Scientist: The target is the BLOC-1-related complex subunit 6 C-terminal helix domain-containing protein from Mesangiospermae, the main group of flowering plants. Its sequence: MDHEDQKCHSQDQDKLIEEQDKDSLSASLPMLTDRSGQDNTGERPMPNQTDIVKALEVVERDSVAIAESFTSLFASLRLALSEVTSCSTDHMQCFNDAAGRLQESVLDAATKGNRYINSCLRLNEEMKGMESLATQLKILRRNVDALDSAVNKLVRLP
The binder is a 78-residue minibinder, and its starting sequence is: MDEEFKEFLEELYEEISESAEVNDKMIDILEELKKVVDDDDDDDNEEIKAKAKRIIKIYKPIKKIMEEMMALIEEYLS

Computed backbone of the complex, before any changes:
Amino acid sequence: MDHEDQKCHSQDQDKLIEEQDKDSLSASLPMLTDRSGQDNTGERPMPNQTDIVKALEVVERDSVAIAESFTSLFASLRLALSEVTSCSTDHMQCFNDAAGRLQESVLDAATKGNRYINSCLRLNEEMKGMESLATQLKILRRNVDALDSAVNKLVRLP
Amino acid sequence: MDEEFKEFLEELYEEISESAEVNDKMIDILEELKKVVDDDDDDDNEEIKAKAKRIIKIYKPIKKIMEEMMALIEEYLS
């Protein structure tokens, strides 16, 4: 559902990202940025600078947060792979511990990824629809959702 | 059991790879934003350019981390 752009100075509009694999962008994806109408050669010059600056501040904040989450995700992935590799035939117990740590990191990254996507959608709105960004963020959102589902499936393993 | 974990890692790899592509496009878009506000009579856009530069600097380490995670997964699956 729509997130209001005043609640966290972000729009939680998670409906613009598709899988990059090919569903929405199999070379038939419109490239509104290449039409140049979105940048400044079209009819609409730059929108209000203050609104763009505010949207950039939110994107910057959320970018820092997701950078920290990805750093933690990498550390958790490294630990999980080390645990699985170093365990004897008791892989199930070592796997459960490592998977739990990895699940926590993935959920944190997905949460911050969603906030980041919403911040970028807000920026895209302020820039009058650089639609290439909106399309890519739709794809990223679907990827984050798919990963979240995969993590839940992994946790339910016996 | 290892096979479910391998499938999870393969899905994670795909998601990281696609996220890295989005990250590259975000950098391209921020570079384009800097150009758009670089009109000669638009000195008021200096703050926009500065913020775009900072965001680009945040994304470069993220891309490195994505590449390292993909390499780590590849090593495990090979």
How does the starting design sit on the target?

Colleague: Its placement can't be predicted with confidence, so I can't list trustworthy contacts yet. The binder has two helices, helix 1 and helix 2, joined by a very acidic stretch. Structures and binding effects here are both computed in silico, from how a model rates the interface; none is measured.

Scientist: The first step changes four residues on helix 1. So if I introduce F8Q/E15I/E18D/E31K, does binding go down?

Colleague: Yes, it is predicted to drop, so the starting design remains the parent. F8Q swaps an aromatic side chain for a polar one, E15I removes a charge, E18D shortens an acid and E31K reverses a charge. Neither version has a reliable placement, so the contacts can't say which change hurts.

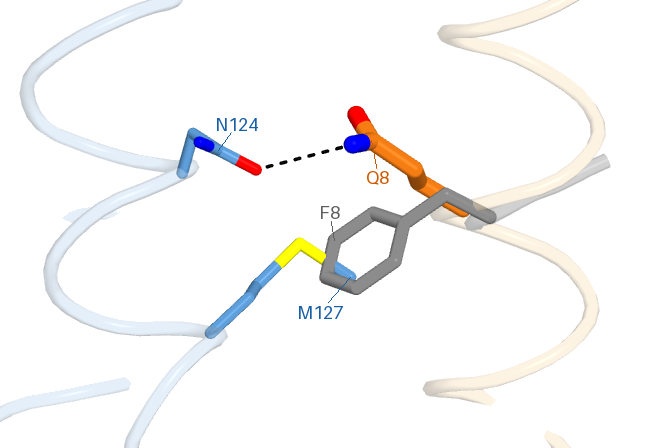
Close-up of F8Q, with the old side chain in gray, the new one in orange and target residues N124 and M127 in blue, the old binder laid onto the new pose. Dashes in these pictures mark polar contacts in a single prediction; a bond that most other predictions lack is treated as absent in the text.

Scientist: I would be grateful to learn whether the E15F/R54F/I58V/M66Y variant is expected to keep, gain or lose binding to the target.

Colleague: Likely to lose binding, so the parent is unchanged. Position 15 is on helix 1 and the other three are on helix 2. Two aromatics replace charged residues, I58V trims a side chain, and M66Y brings in a bulky ring. The placement is still unreliable, and the loss can't be pinned on any one change.

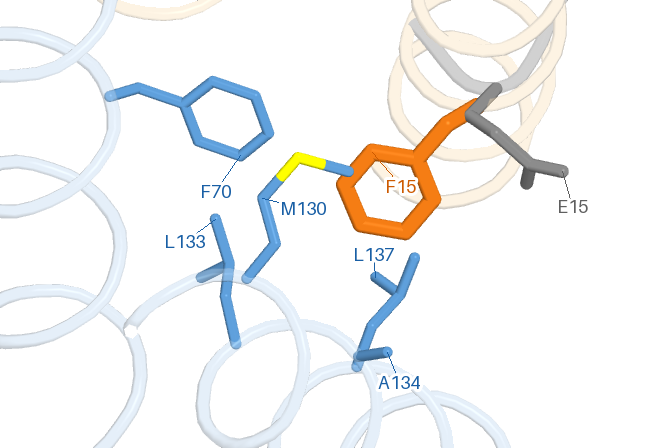
Close-up of E15F near target residues F70, M130, L133, A134 and L137, with the old binder laid onto the new pose.

Scientist: Take position 66 on helix 2 alone. Would the binder bind better or worse after M66I?

Colleague: Better, by prediction, and I66 is carried forward. M66 has no dependable contact to compare, while I66 makes a light contact with the target's F70. A compact nonpolar side chain plausibly suits that aromatic neighbor, though so slight a contact hardly explains the whole gain.

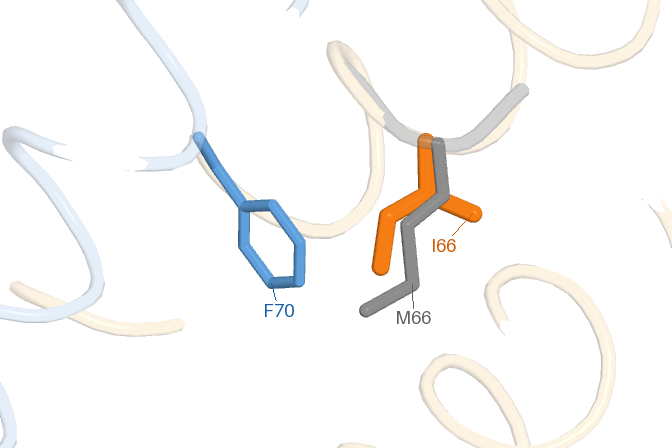
Close-up of M66I beside target residue F70.

Scientist: Relative to the parent, is the I65A/L72N variant a tighter or a looser binder of the target?

Colleague: Much looser, according to the prediction, so both changes are dropped. In the parent, helix 2 sets I65 against the target's F70, T71 and F74, and L72 against F74 and R78. Neither A65 nor N72 has a reliable contact. The likely reason is lost nonpolar surface beside those phenylalanines, but the two changes aren't separated.

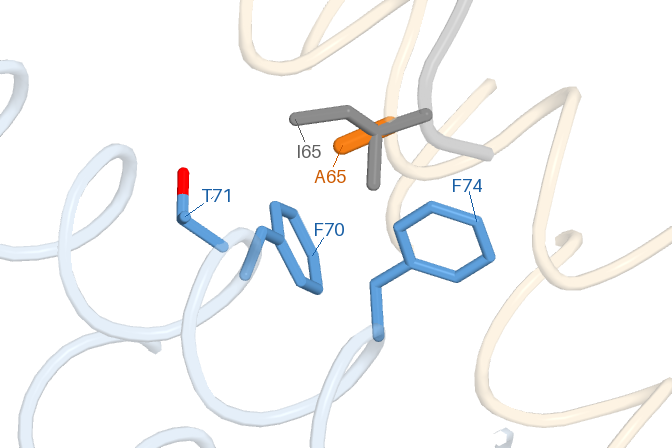
Close-up of I65A at target residues F70, T71 and F74, with the variant laid onto the earlier design's pose.

Scientist: The next step spans both helices. So if I introduce V22D/L33I/K35R/E68G, does binding go down?

Colleague: No, it is predicted to go up, and all four are carried forward. On helix 1, V22 touches the target's Q136, whereas D22 reaches L137 and K138 and forms a salt bridge with R141. L33 lies against L56 and M127; I33 lies against L147, D148 and V151. R35, like K35, has no steady contact. On helix 2, E68 packs against F74, and G68 keeps only a trace of that.

The whole pose shifts, with F8 moving from L102 and V106 to L123 and N124. An acid facing a basic patch is a plausible help, but the gain belongs to the set.

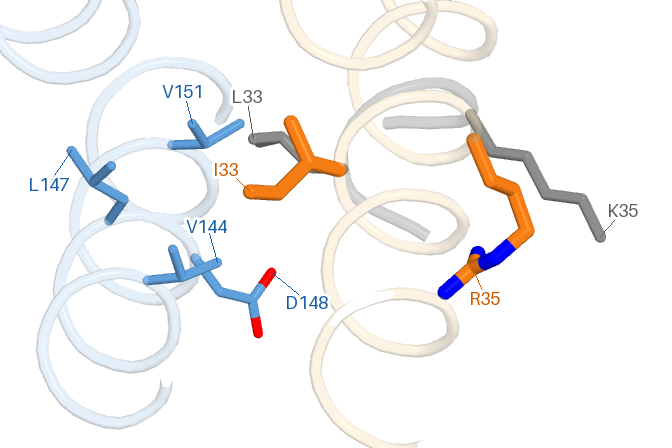
Close-up of L33I and K35R near target residues V144, L147, D148 and V151, with the old binder laid onto the new pose.

Scientist: I would be grateful to learn whether the E47D/Y76F variant is expected to keep, gain or lose binding, with both changes on helix 2.

Colleague: Likely to keep it, so the parent stays. E47 packs on the target's V53 with its charge near E57, a like charge; D47 keeps V53 without that clash. F76 holds the same L81 and V84 contacts as Y76. The aromatic ring probably matters more there than the hydroxyl. Binder R54 loses its contact with E60, at no visible cost.

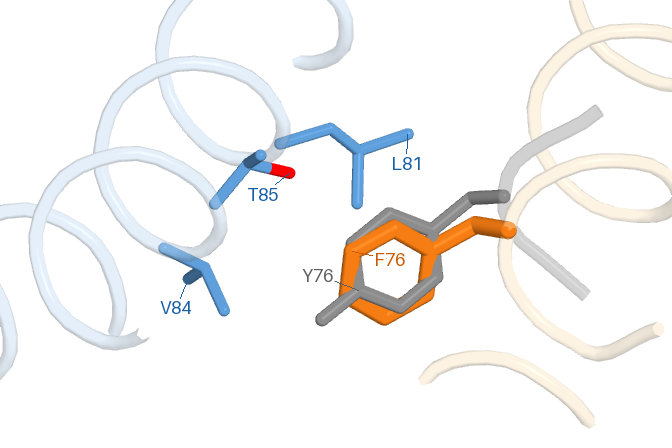
Close-up of Y76F by target residues L81, V84 and T85.

Scientist: Would the binder bind better or worse after E15I/K51A, one change on each helix?

Colleague: Better, the prediction says, and both are carried forward. E15 packs on the target's M130 and E131, with its charge close to E131's; I15 keeps both contacts without the repulsion. K51 touches V53, L56 and E57 and has a salt bridge with E57, while A51 touches only L56. Removing the like charge at 15 is a reasonable explanation, but this step doesn't isolate it.

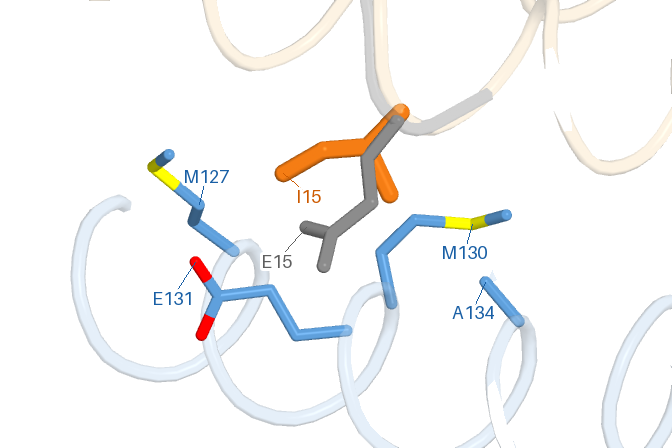
Close-up of E15I at target residues M127, M130, E131 and A134.

Scientist: Relative to the parent, is the F5L/K25R/I33V/L72Q variant a tighter or a looser binder?

Colleague: Far looser, as modelled, so none is kept. On helix 1, F5 packs on the target's V84 and L123, but L5 reaches only L123. K25 sits beside like-charged R141; R25 moves to V144 and a salt bridge with D145. I33 touches D148 and V151, V33 only V151. On helix 2, L72 packs on R78 and L81, and Q72 keeps just R78. The pose shifts too. Lost nonpolar contact probably outweighs the new salt bridge, with no single culprit identified.

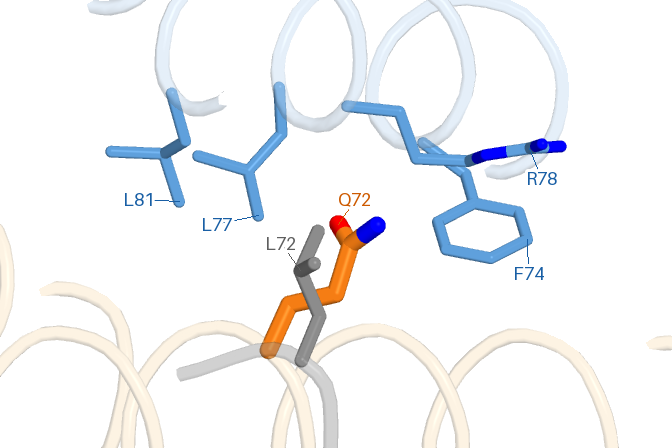
Close-up of L72Q among target residues F74, L77, R78 and L81.

Scientist: So if I introduce F8Y/L9V/E11S on helix 1 and I66V on helix 2, does binding go down?

Colleague: Yes, it is predicted to drop, and the parent stands. F8 packs on the target's L123, N124 and M127; Y8 gains a hydrogen bond to N124 but loses the other two. L9's faint touch on L81 disappears with V9. E11 packs on M127 near like-charged E131, while S11 has no steady contact. V66 still packs on F70. The thinner nonpolar contact around M127 may be to blame, though the changes come together.

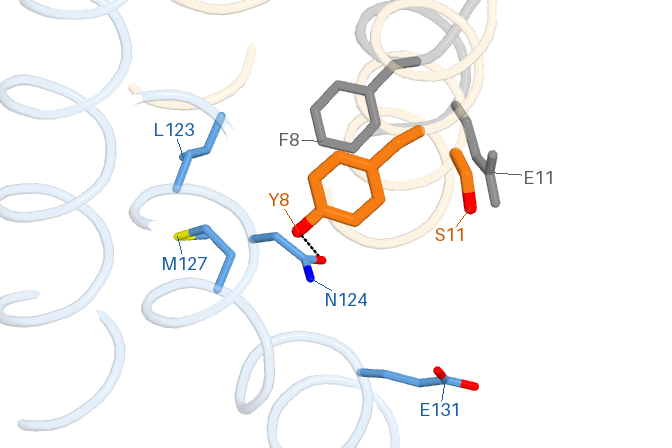
Close-up of F8Y and E11S near target residues L123, N124, M127 and E131.

Scientist: I would be grateful to learn whether the Y59H variant, changed on helix 2, is expected to keep, gain or lose binding.

Colleague: Likely to gain binding, so H59 joins the parent. Y59 hydrogen-bonds to the target's S63 and packs on S63 and L137. H59 keeps the bond and the S63 contact but gives up L137. The listed contacts don't explain an improvement; they show only that the tyrosine's extra reach isn't needed.

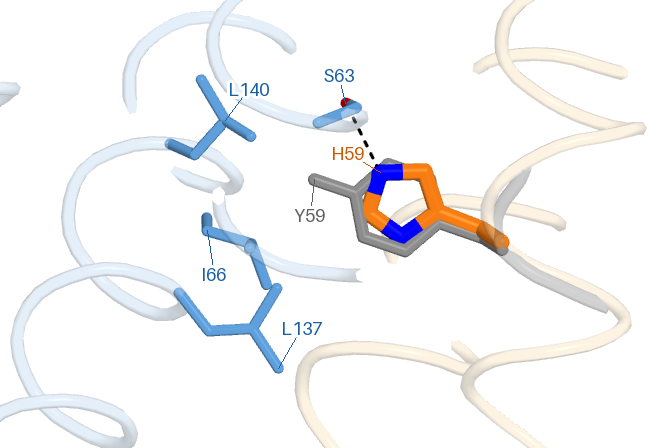
Close-up of Y59H around target residues S63, I66, L137 and L140.

Scientist: Would the binder bind better or worse after M26I on helix 1 and E47K on helix 2?

Colleague: Neither; it should be similar, and the parent is kept. M26 packs on the target's L140, R141 and V144, and I26 adds L137. E47 hydrogen-bonds to Q49 and packs on V53; K47 keeps only V53. One nonpolar side chain plausibly replaces another at 26, while the bond lost at 47 seems to cost little in this pairing.

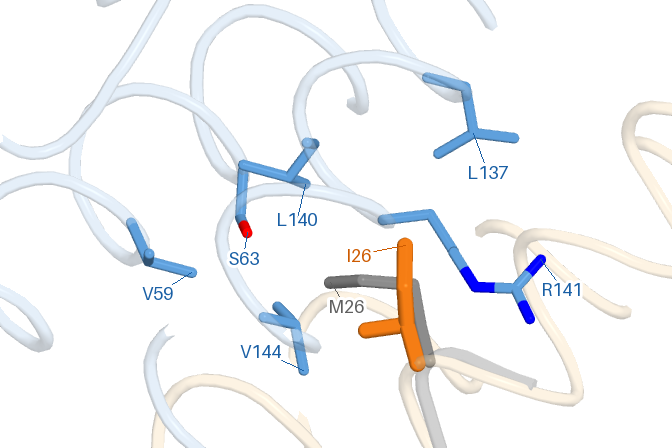
Close-up of M26I by target residues V59, S63, L137, L140, R141 and V144.

Scientist: Relative to the parent, is the E32A/D40E/I62K/I66V variant tighter or looser?

Colleague: Far looser in the prediction, so all four are dropped. On helix 1, E32 grazes the target's D148 and D40 packs on V155; A32 and E40 have no steady contact. On helix 2, K62 still touches A67 and F70, as I62 does, and V66 still touches F70. The pose shifts, moving F5 and F8 off L123. A charge at 62 among nonpolar neighbors is a suspect, not a proven cause.

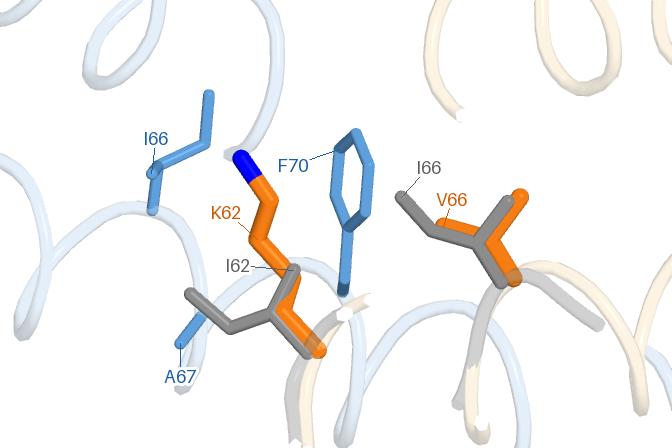
Close-up of I62K and I66V near target residues I66, A67 and F70, with the old binder laid onto the new pose.

Scientist: So if I introduce I15N/I58H, does binding go down?

Colleague: Yes, a drop is predicted, and the parent is unchanged. On helix 1, I15 packs on the target's M130 and E131, while N15 only skims M127, M130, E131 and A134. On helix 2, H58 keeps I58's contacts with S63 and V64. The weaker, more polar side chain at 15 is a plausible cause, but H58 may contribute.

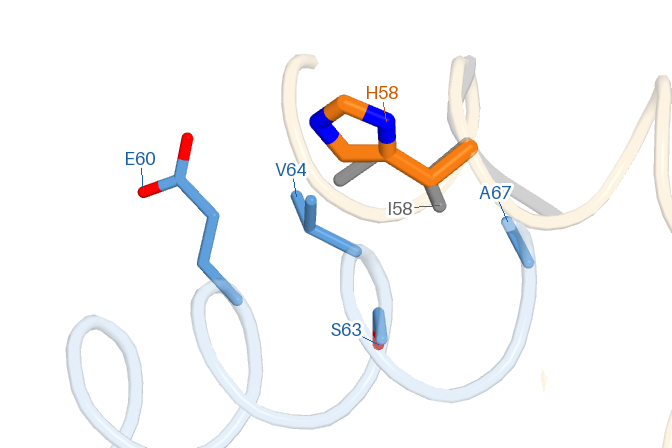
Close-up of I58H at target residues E60, S63, V64 and A67.

Scientist: I would be grateful to learn whether the D22E variant is expected to keep, gain or lose binding.

Colleague: Likely to keep it, so D22 stays in the parent. D22, on helix 1, packs on the target's L137 and K138 and has salt bridges with K138 and R141. E22 keeps the packing and the R141 bridge but loses the one with K138. Keeping the negative charge is probably what makes the swap tolerable.

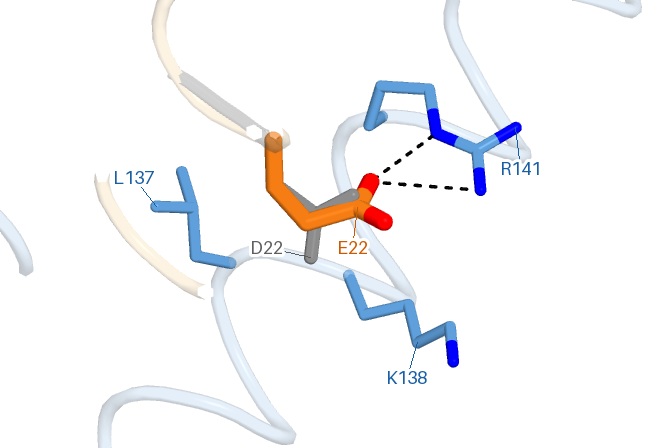
Close-up of D22E facing target residues L137, K138 and R141.

Scientist: E11 on helix 1 has a like-charged neighbor. Would the binder bind better or worse after E11L?

Colleague: Neither; similar binding is expected, and E11 stays. Both side chains pack on the target's M127, and L11 removes the charge near E131. That repulsion therefore seems to cost little here.

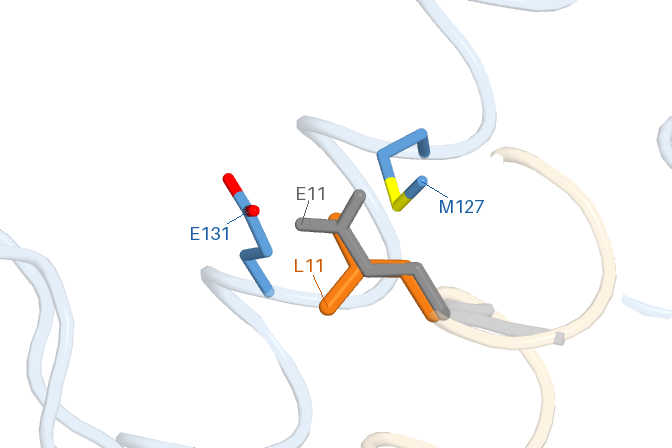
Close-up of E11L with target residues M127 and E131.

Scientist: Relative to the parent, is the D22E/I48E variant a tighter or a looser binder?

Colleague: Far looser, by prediction, so the parent holds. E22 again loses the K138 salt bridge and keeps R141's. On helix 2, I48 packs on the target's Q49, I52 and L56; E48 touches those and V53 as well. Since D22E alone holds steady, I48E appears responsible for most of the fall. A charge set against nonpolar I52, V53 and L56 is a likely reason, even with the contacts kept.

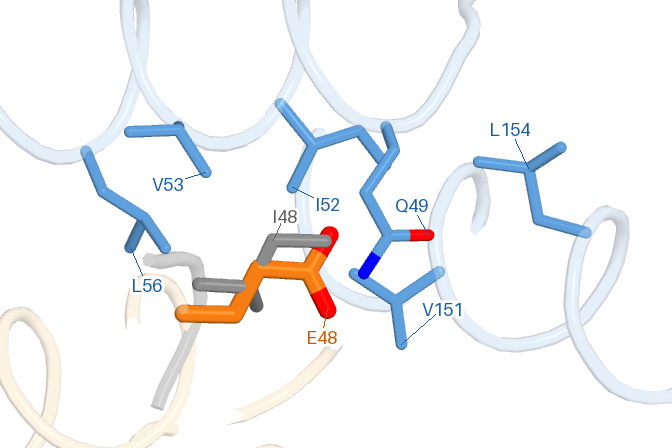
Close-up of I48E among target residues Q49, I52, V53, L56, V151 and L154.

Scientist: Now position 15 by itself. So if I introduce I15E, does binding go down?

Colleague: Yes, it is predicted to drop, so I15 remains. I15 packs on the target's M130 and E131; E15 packs on M127 and M130. Nearby, E11 loses M127 and L12 loses L77. With nothing else changed, this supports a nonpolar residue at 15, probably because a charge suits the methionines poorly.

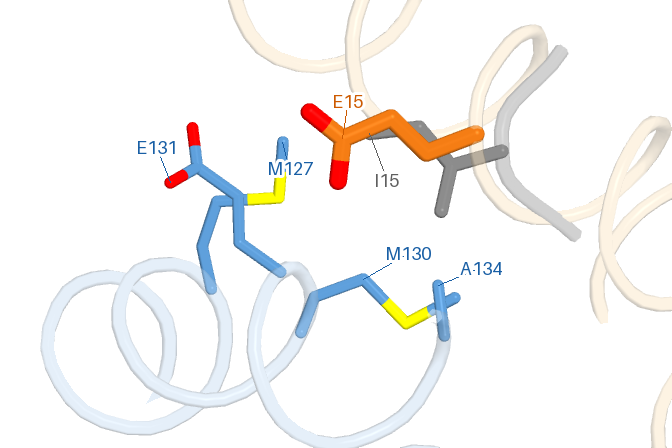
Close-up of I15E near target residues M127, M130, E131 and A134.

Scientist: I would be grateful to learn whether the D22S/I58T variant is expected to keep, gain or lose binding.

Colleague: Likely to lose binding, and by a large margin, so the parent stands. S22 keeps the target's L137 but loses K138 and both salt bridges. T58 still packs on S63 and V64, as I58 does. The missing negative charge is a reasonable suspect, though T58 is more polar and could share the blame.

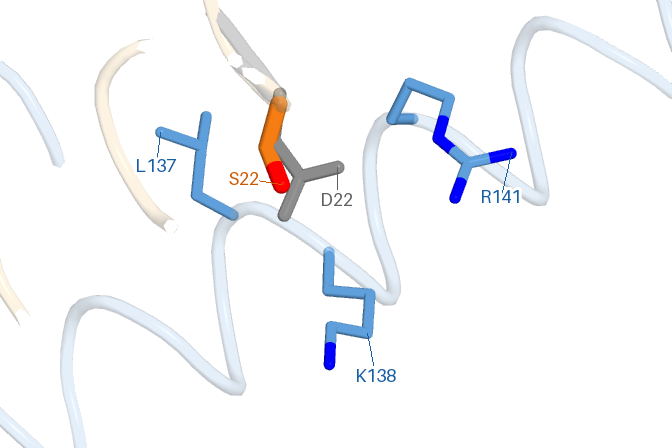
Close-up of D22S by target residues L137, K138 and R141.

Scientist: Which design is the overall best, then?

Colleague: The parent that took on Y59H. It carries M66I, V22D, L33I, K35R, E68G, E15I, K51A and Y59H, and is predicted to bind far better than the start, with a confident placement. Its sequence: MDEEFKEFLEELYEIISESAEDNDKMIDILEEIKRVVDDDDDDDNEEIKAAAKRIIKIHKPIKKIIEGMMALIEEYLS

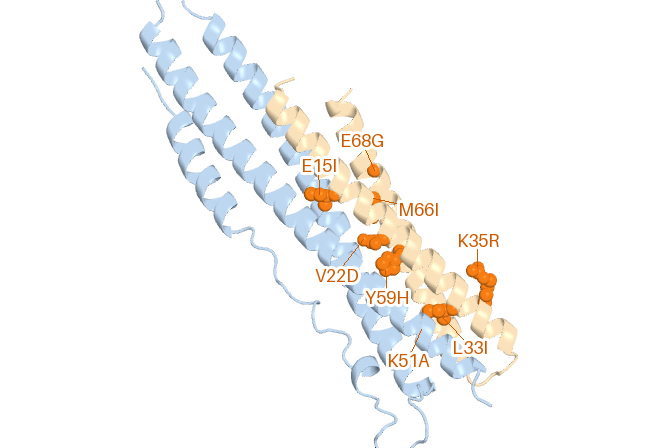
The whole final complex, with the target in pale blue, the binder in pale orange and the side chains that differ from the start as orange spheres.

Scientist: What does this target want from a binder?

Colleague: The predictions favor two helices with long nonpolar faces. On helix 1, F5, F8, L12 and I15 cover the target around L123, M127 and M130, while M26, I29, I33 and V36 continue along V144 to V155. On helix 2, I48 and I55 meet I52, L56 and V59, and I62, I65, M69 and L72 line F70, F74 and L77.

Position 15 should be nonpolar, with isoleucine the supported choice; going back to glutamate alone costs binding. Position 48 should also stay nonpolar, since glutamate there looks very costly. Position 22 favors an acid facing K138 and R141: aspartate and glutamate are equivalent, and serine is suspect. Histidine serves better than tyrosine at 59, for reasons the contacts leave open. Position 11 accepts glutamate or leucine.

Avoid polar or shortened side chains at 65 and 72, and a charge at 62, though those warnings come from combined changes. And don't judge by contact alone: E48 touches as much of the target as I48, yet its chemistry appears wrong for the site.